# Mutating a minibinder against a DUF222 domain-containing protein

Our target is a DUF222 domain-containing protein from a Streptosporangiales bacterium.

Target sequence: MRKPRHDQRQDWDYDELVAELRAWAAGDYGIEAAVDLLAAHGHWLARRDFRDACLHATAEHLVTDFDLPQVWLGFDTAAAIADHGRVPASGSELQMLAVAVELAGYSTSRPLGDLLRGLDDANTGHVLDAIAHAAGRRVVVSP

Starting binder sequence: GWTRAQGKVIRERLPELTSVALDYDDVAFENRHGPHHDPERERELKAELEALKAAFKEALDRNA

Computed backbone of the complex, before any changes:
């Protein structure tokens, strides 16, 4: 009867999705850090169930009329997933999602120490990079 | 590219703007192809959508 507006976006190329989310995040260090963290982790943005729940397609004529990003991420829904774990995910996967949610300005029910405890070296590195970005620490290129 | 202030406007306004646009598109589709027709609702949503787009454009311009 009716075609879903964003059904094809669920199957988006990963790098294209990340680029669109970065365009949406641009100008907010915390949201940029959250998107970068999720992208570097490589788990949540690749999941169809996460995309279905948390990605929202901008209506096509708004994209055309205003040159808007094609997608945006509902961090409120992502926060609920991180807190309640109602999807099949490991503890470290939920921790990485929770850190991203916190960087974006949303709250989880867990203290910071619990979010960071037990992460492997690669994920710890991603988190430290994201924290630095959220704090406004970027490479300054001298003339 | 968008300035930092314009980016904030986009992130703040995009959810409602998209919601109303999709509601309008759904009603317009039903009016043309579905069994239940509500042209008054379509006109109301179109008017609301145009008002939101105008306010959004004004906010973007103010923060250029």
């Amino acid at each position: 009867m009716r075609k879903p507006r964003h059904d094809q976006r669920q199957d988006w190329d990963y790098d294209e999705l990340v680029a669109e989310l970065r365009a949406w995040a641009a100008g907010d260090y915390g949201i940029e850090a959250a998107v970068d963290l999720l992208a570097a982790h490589g788990h949540w943005l690749a999941r169809r169930d996460f995309r279905d729940a948390c990605l929202h397609a901008t209506a096509e004529h708004l994209v055309t009329d205003f040159d808007l990003p094609q997608v945006w991420l509902g961090f409120d829904t992502a926060a609920a997933i991180a807190d309640h774990g109602r999807v099949p995910a490991s503890g470290s996967e939920l921790q990485m999602l929770a850190v991203a949610v916190e960087l974006a300005g949303y709250s989880t029910s867990r203290p910071l120490g619990d979010l960071l405890r037990g992460l492997d070296d690669a994920n710890t590195g991603h988190v430290l990079d994201a924290i630095a970005h959220a704090a406004g620490r970027r490479v300054v290129v001298s003339p | 590219g968008w300035t930092r202030a314009q980016g904030k406007v986009i992130r703040e306004r995009l959810p409602e703007l998209t919601s109303v646009a999709l509601d309008y598109d759904d009603v317009a589709f039903e009016n043309r192809h579905g069994p239940h027709h509500d042209p008054e609702r379509e006109r109301e949503l179109k008017a609301e959508l145009e008002a939101l787009k105008a306010a959004f454009k004004e906010a973007l311009d103010r923060n250029a």

The structures and binding outcomes here are all computer predictions from a model's assessment of the interface, and none is measured.

## R4→W/R11→V

We begin with R4→W/R11→V in the binder's first helix, which is computed to be strongly unfavorable against our reference, the starting design. In the reference, R4 hydrogen-bonds to the backbone of target G27, and R11 to the backbone of target W24, A25 and A26. Valine's side chain cannot donate such bonds, and tryptophan offers a single donor on a rigid ring. The mutant cannot be placed reliably on the target, so lost bonding is only a plausible cause, and we cannot divide the blame.

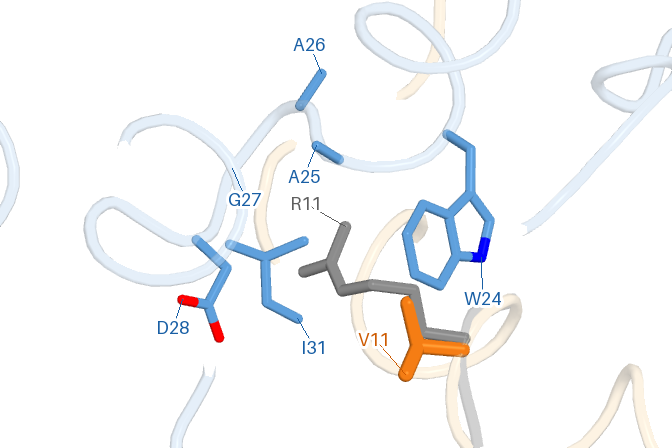
R11→V, overlaid on the earlier pose near target W24 to D28 and I31, with the old side chain gray, the new one orange and the target blue. In every panel, a dashed line is a polar contact in that particular model; a bond that most other predictions lack is treated as absent in the text.

## K57→G

In the second helix, K57→G is computed to be neutral. The lysine only grazes target F66, and so does the glycine, so there seems to be little to lose. We keep the starting design.

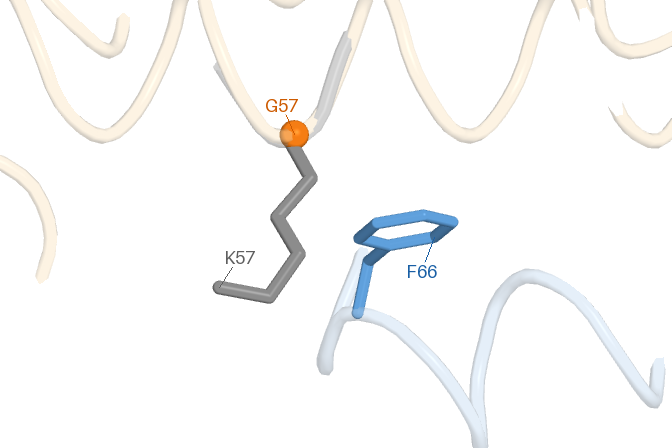
K57→G beside target F66.

## F29→W

F29→W also comes out neutral. Late in the first helix, the phenylalanine rests against target M1 and R2. Tryptophan lies against target K3 instead, and binder D26 gains a salt bridge to that lysine. The rearrangement brings no net predicted gain, and we leave it behind.

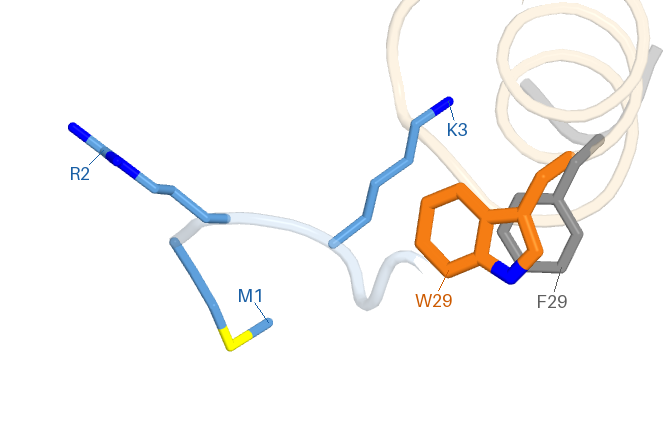
F29→W with target M1, R2 and K3.

## F29→W/F56→K

The double mutant F29→W/F56→K is computed to be unfavorable. In the reference, F56 on the second helix sits against target F66 and L68, while the mutant has no trustworthy pose to inspect. Since F29→W alone is neutral, suspicion falls on the lysine, which would bring a charge to a hydrophobic patch.

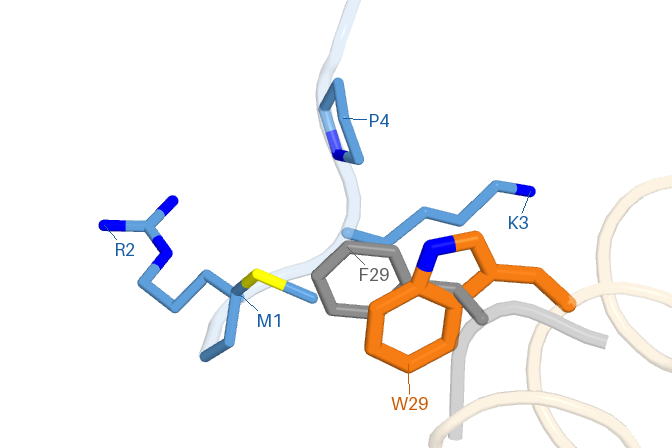
The F29→W mutation of this pair, with target M1 to P4.

## W2→Y

Near the binder's N-terminus, W2→Y is computed to be favorable. Tryptophan in this loop leans on target F66 and D67, whereas tyrosine hydrogen-bonds to the backbone of F66. A directed bond may suit this target site better than a broad ring does. Binder F29 loses its contact with target M1, yet the mutant comes out ahead and becomes our reference.

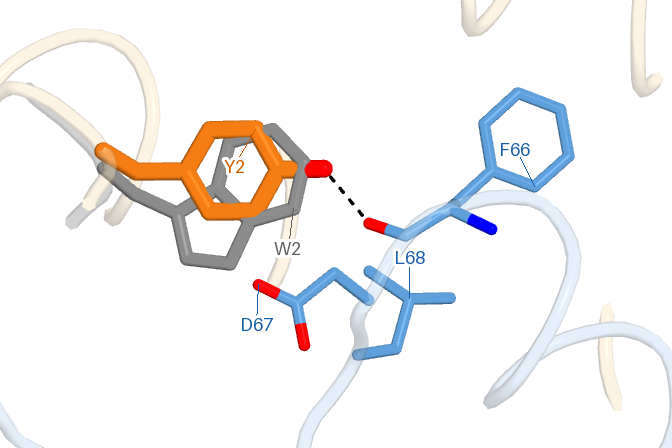
W2→Y with target F66, D67 and L68.

## R11→K

R11→K keeps the positive charge and is computed to be unfavorable. Like arginine, lysine bonds to the backbone of target W24, A25 and A26, and its packing extends from W24 to A25, D28 and I31. Binder R4 and D25 even gain salt bridges to target E32 and R5, respectively. These contacts do not explain the setback, and the reference keeps its arginine.

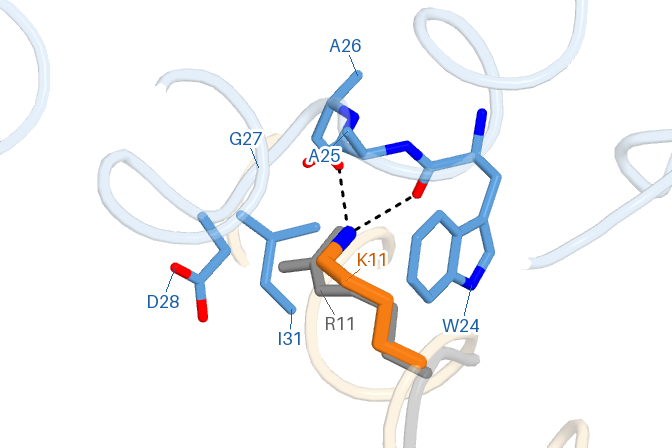
R11→K among target W24 to D28 and I31.

## T18→N

Midway along the first helix, T18→N is computed to be favorable. Threonine simply touches target T58. Asparagine keeps that contact, reaches target L62, and hydrogen-bonds to the backbone of target A57 and A59. Its amide can both donate and accept, which probably suits the exposed backbone where a target strand gives way to a loop. We carry it forward alongside Y2.

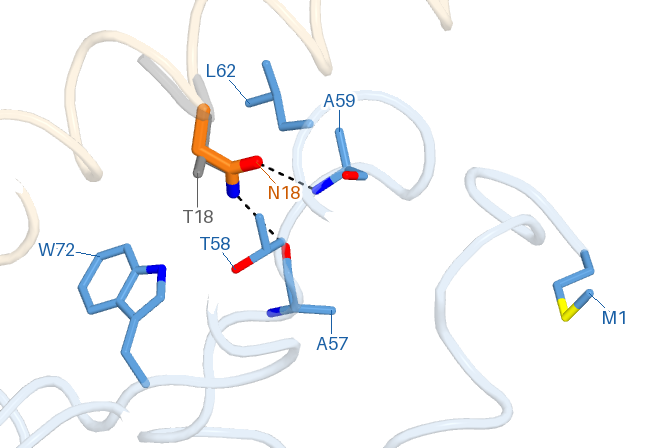
T18→N with target A57, T58, A59, L62 and W72.

## F29→K

F29→K leaves predicted binding about where it is. In the current reference the phenylalanine touches target R5, while lysine finds no lasting partner. That ring contact appears dispensable, and the reference stands.

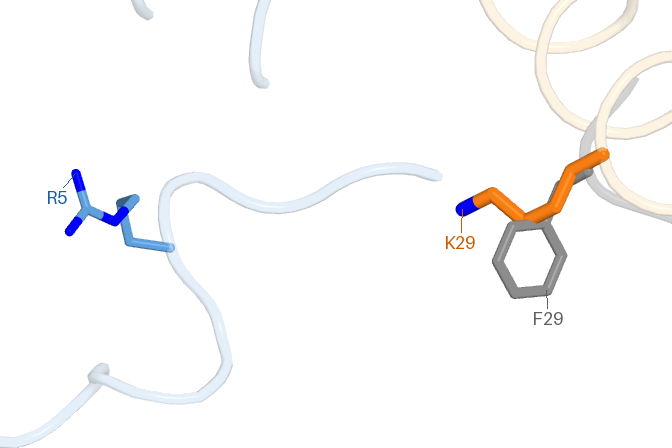
F29→K near target R5.

## R11→W/N18→W

R11→W/N18→W is computed to be highly unfavorable. Both original residues hydrogen-bond to target backbone, R11 at W24 to A26 and N18 at A57 and A59. Bulky indoles could lose those bonds and crowd the interface. With no dependable pose and two simultaneous mutations, however, we cannot say which matters more.

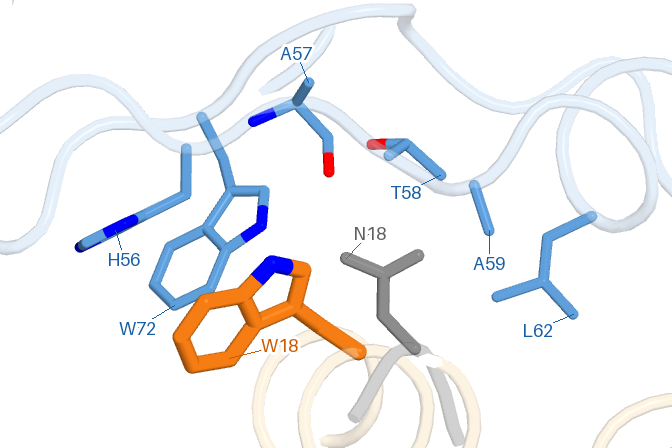
The N18→W mutation of this pair, with target H56 to A59, L62 and W72.

## D26→E/G34→H

For D26→E/G34→H, the computed effect is neutral. Neither original residue holds a steady contact with the target. The longer glutamate reaches from the first helix to target M1, while the histidine, in the binder's connecting loop, stays unengaged. We keep neither.

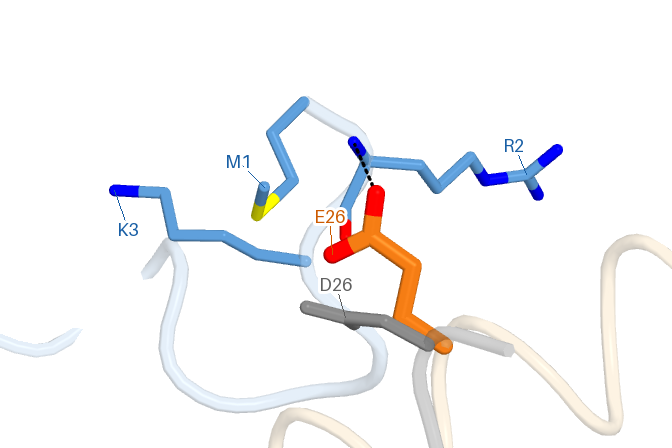
D26→E with target M1, R2 and K3.

## F56→I

F56→I is computed to be unfavorable by a wide margin. Phenylalanine covers target F66 and L68, but isoleucine makes no persistent contact. Elsewhere, binder I10 picks up target P69 and binder L22 loses target H6. Being hydrophobic is evidently not enough here, perhaps because isoleucine branches close to the backbone and has the wrong shape to reach the patch.

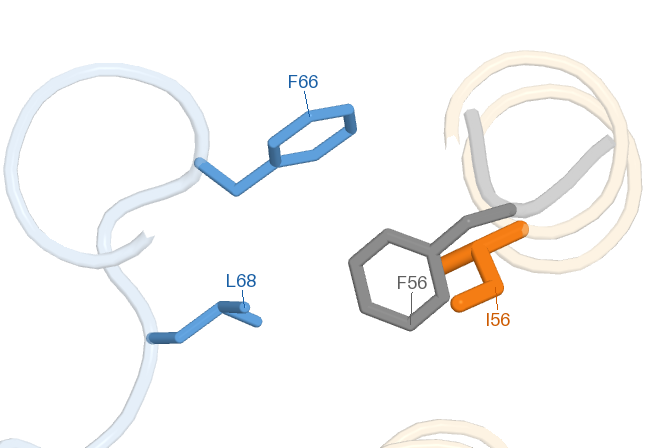
F56→I facing target F66 and L68.

## R11→N

The mutation R11→N is computed to be unfavorable. Asparagine still bonds to the backbone of target A25 and A26 and touches A25 and I31, but it loses target W24 altogether. Binder R4 also trades its bond to target G27 for a salt bridge with target E32. A short, neutral amide may serve this site less well, since the end of a helix exposes carbonyls that welcome positive charge.

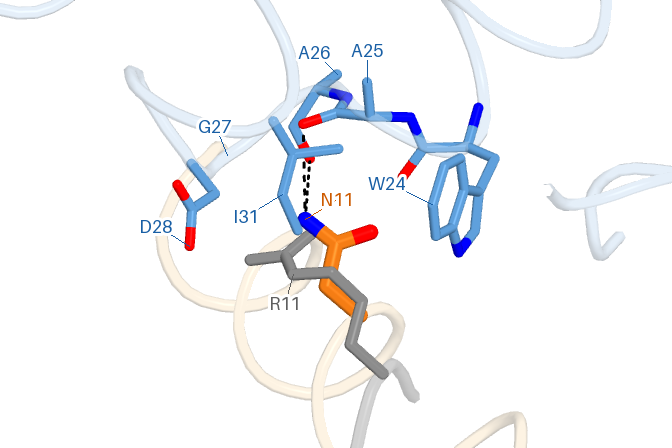
R11→N among target W24 to D28 and I31.

## L17→M/F56→E

Together, L17→M/F56→E are computed to be strongly unfavorable. Methionine in the first helix keeps leucine's contact with target L62. Glutamate still touches target F66 but gives up L68, while binder I10 and L14 gain contact with target P69. A carboxylate against a hydrophobic surface is the likelier problem, although neither mutation is tested alone.

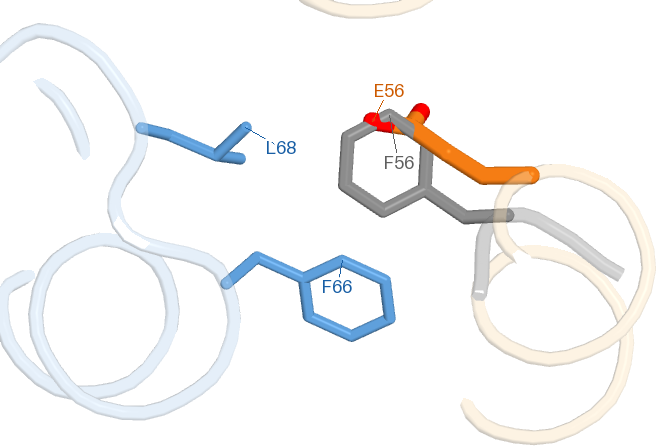
The F56→E mutation of this pair, with target F66 and L68.

## D26→Q

D26→Q makes no appreciable computed difference. Neither aspartate nor glutamine engages the target steadily, so the charge seems unimportant. As with F56→I, binder I10 gains target P69 and binder L22 loses target H6. Seeing those shifts in a neutral mutant suggests they are not what makes F56→I so costly.

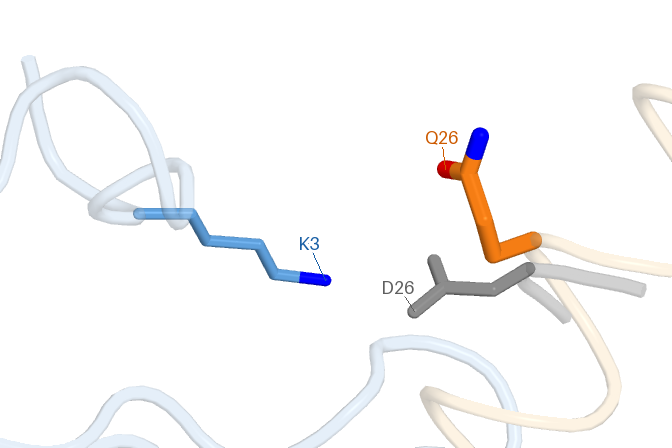
D26→Q near target K3.

## L14→I

L14→I, in the first helix, is computed to be neutral. Both isomers sit against target W72, and isoleucine adds target T58. This site seems to accept either branching pattern, and we stay with leucine.

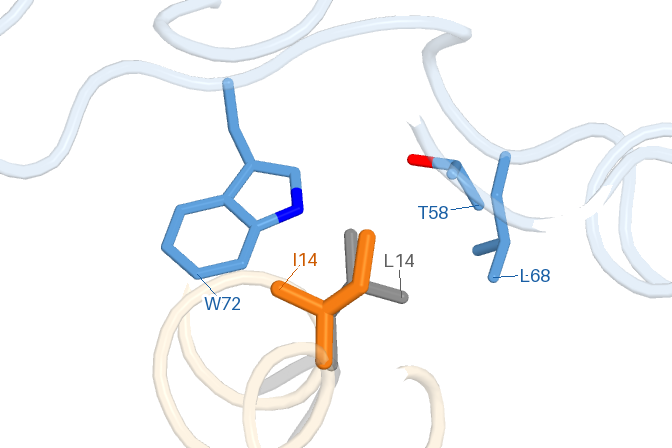
L14→I with target T58, L68 and W72.

## F56→N

F56→N is computed to be very unfavorable. Where the ring lies against target F66 and L68, asparagine merely brushes F66. New contacts from binder I10 and L14 to target P69 do not compensate. A small polar side chain presumably leaves the hydrophobic patch poorly covered.

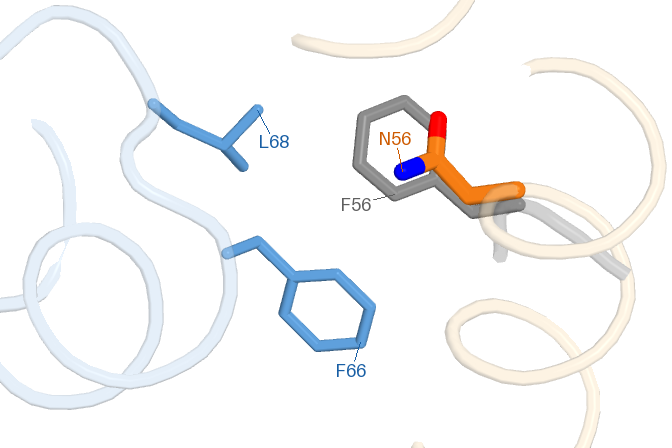
F56→N facing target F66 and L68.

## F29→E

With F29→E, the prediction is essentially unchanged. Glutamate loses the ring's contact with target R5 and forms no stable salt bridge in its place. Position 29 has now tolerated aromatic, positive and negative side chains, so it probably contributes little. The phenylalanine stays.

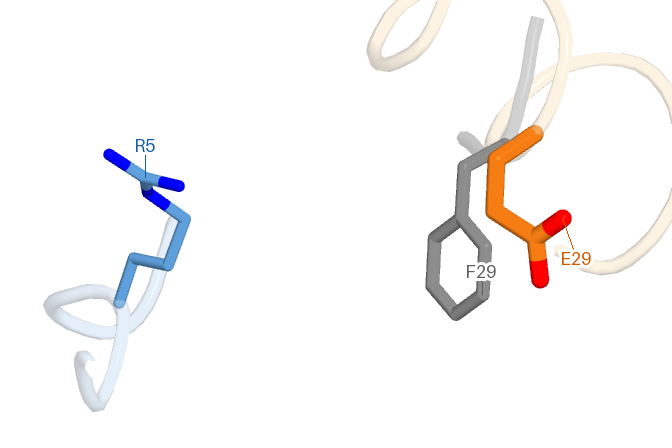
F29→E near target R5.

## G7→R/R11→K

G7→R/R11→K, one turn apart on the first helix, is computed to be favorable. G7 has no lasting contact, whereas R7 lies against target A26. K11 keeps the backbone bonds to target W24, A25 and A26 and again spreads its packing to A25, D28 and I31. Binder I10 also gains target P69.

Recall that R11→K alone is unfavorable in an earlier reference, with the same lysine contacts. R7 may supply the gain, or the two may work together, but without G7→R alone we cannot tell. Both enter the reference.

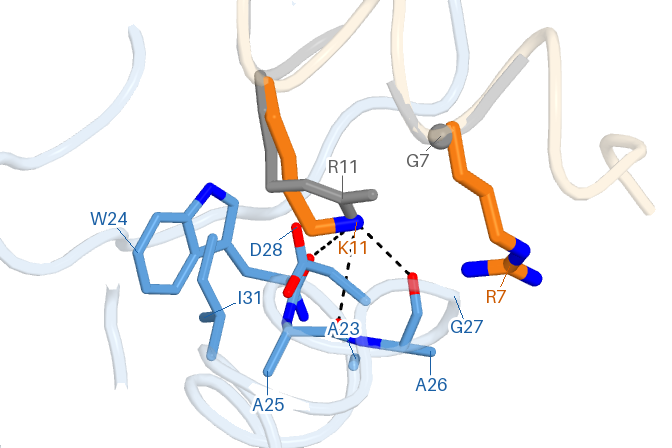
G7→R/R11→K with target A23 to D28 and I31.

## F56→L

Against this new reference, F56→L is computed to be neutral. Leucine maintains contact with both target F66 and L68, and binder L14 gains target P69. Leucine branches farther from the backbone than isoleucine does and sits more readily in a helix, which may explain why the two fare so differently. An aromatic ring appears optional, though the reference keeps it.

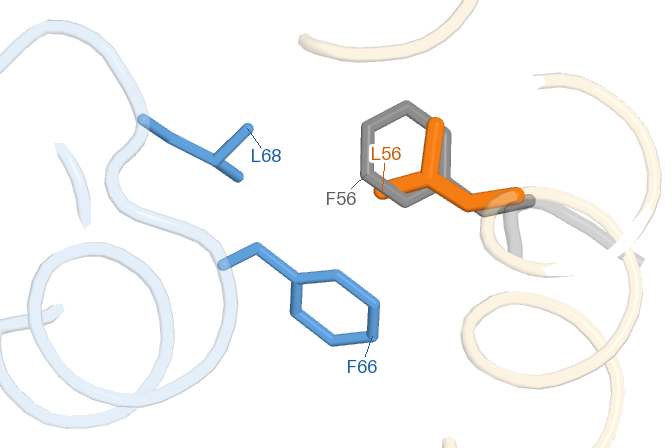
F56→L facing target F66 and L68.

## W2→Y/G7→R/R11→K/T18→N

Our best design carries W2→Y/G7→R/R11→K/T18→N. It is computed to be far more favorable than the start, and its interface is predicted with confidence.

Final binder sequence: GYTRAQRKVIKERLPELNSVALDYDDVAFENRHGPHHDPERERELKAELEALKAAFKEALDRNA

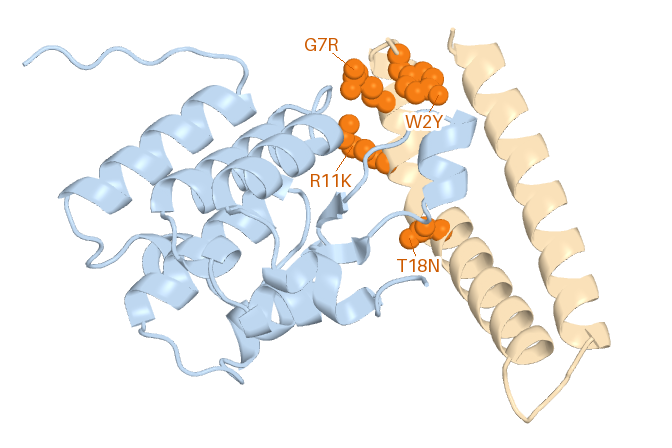
The final complex, with the target pale blue, the binder pale orange and the side chains that differ from the start as orange spheres.

So what does this target want from a binder? First, the predictions favor hydrogen bonds to its backbone. Tyrosine at binder position 2 bonds to target F66, and asparagine at 18 to target A57 and A59. Arginine at 4, never mutated alone, bonds to target G27. Position 11 does best with a long, positive donor for target W24 to A26: arginine, or lysine when arginine occupies position 7.

Second, they favor well-shaped hydrophobic contacts. Binder position 56 calls for phenylalanine or leucine to span target F66 and L68, and position 14 takes leucine or isoleucine against target W72. In the final model, binder L17 and A21 also meet target L62, and binder K53 forms a salt bridge with target D65, though their separate contributions are untested.

The predictions disfavor isoleucine or asparagine at binder position 56, and probably charged residues there too. They also disfavor asparagine at 11, and replacing pairs of the backbone-bonding residues at 4, 11 and 18 with hydrophobic ones. The mutations tried at binder positions 26, 29, 34 and 57 offer little predicted change either way.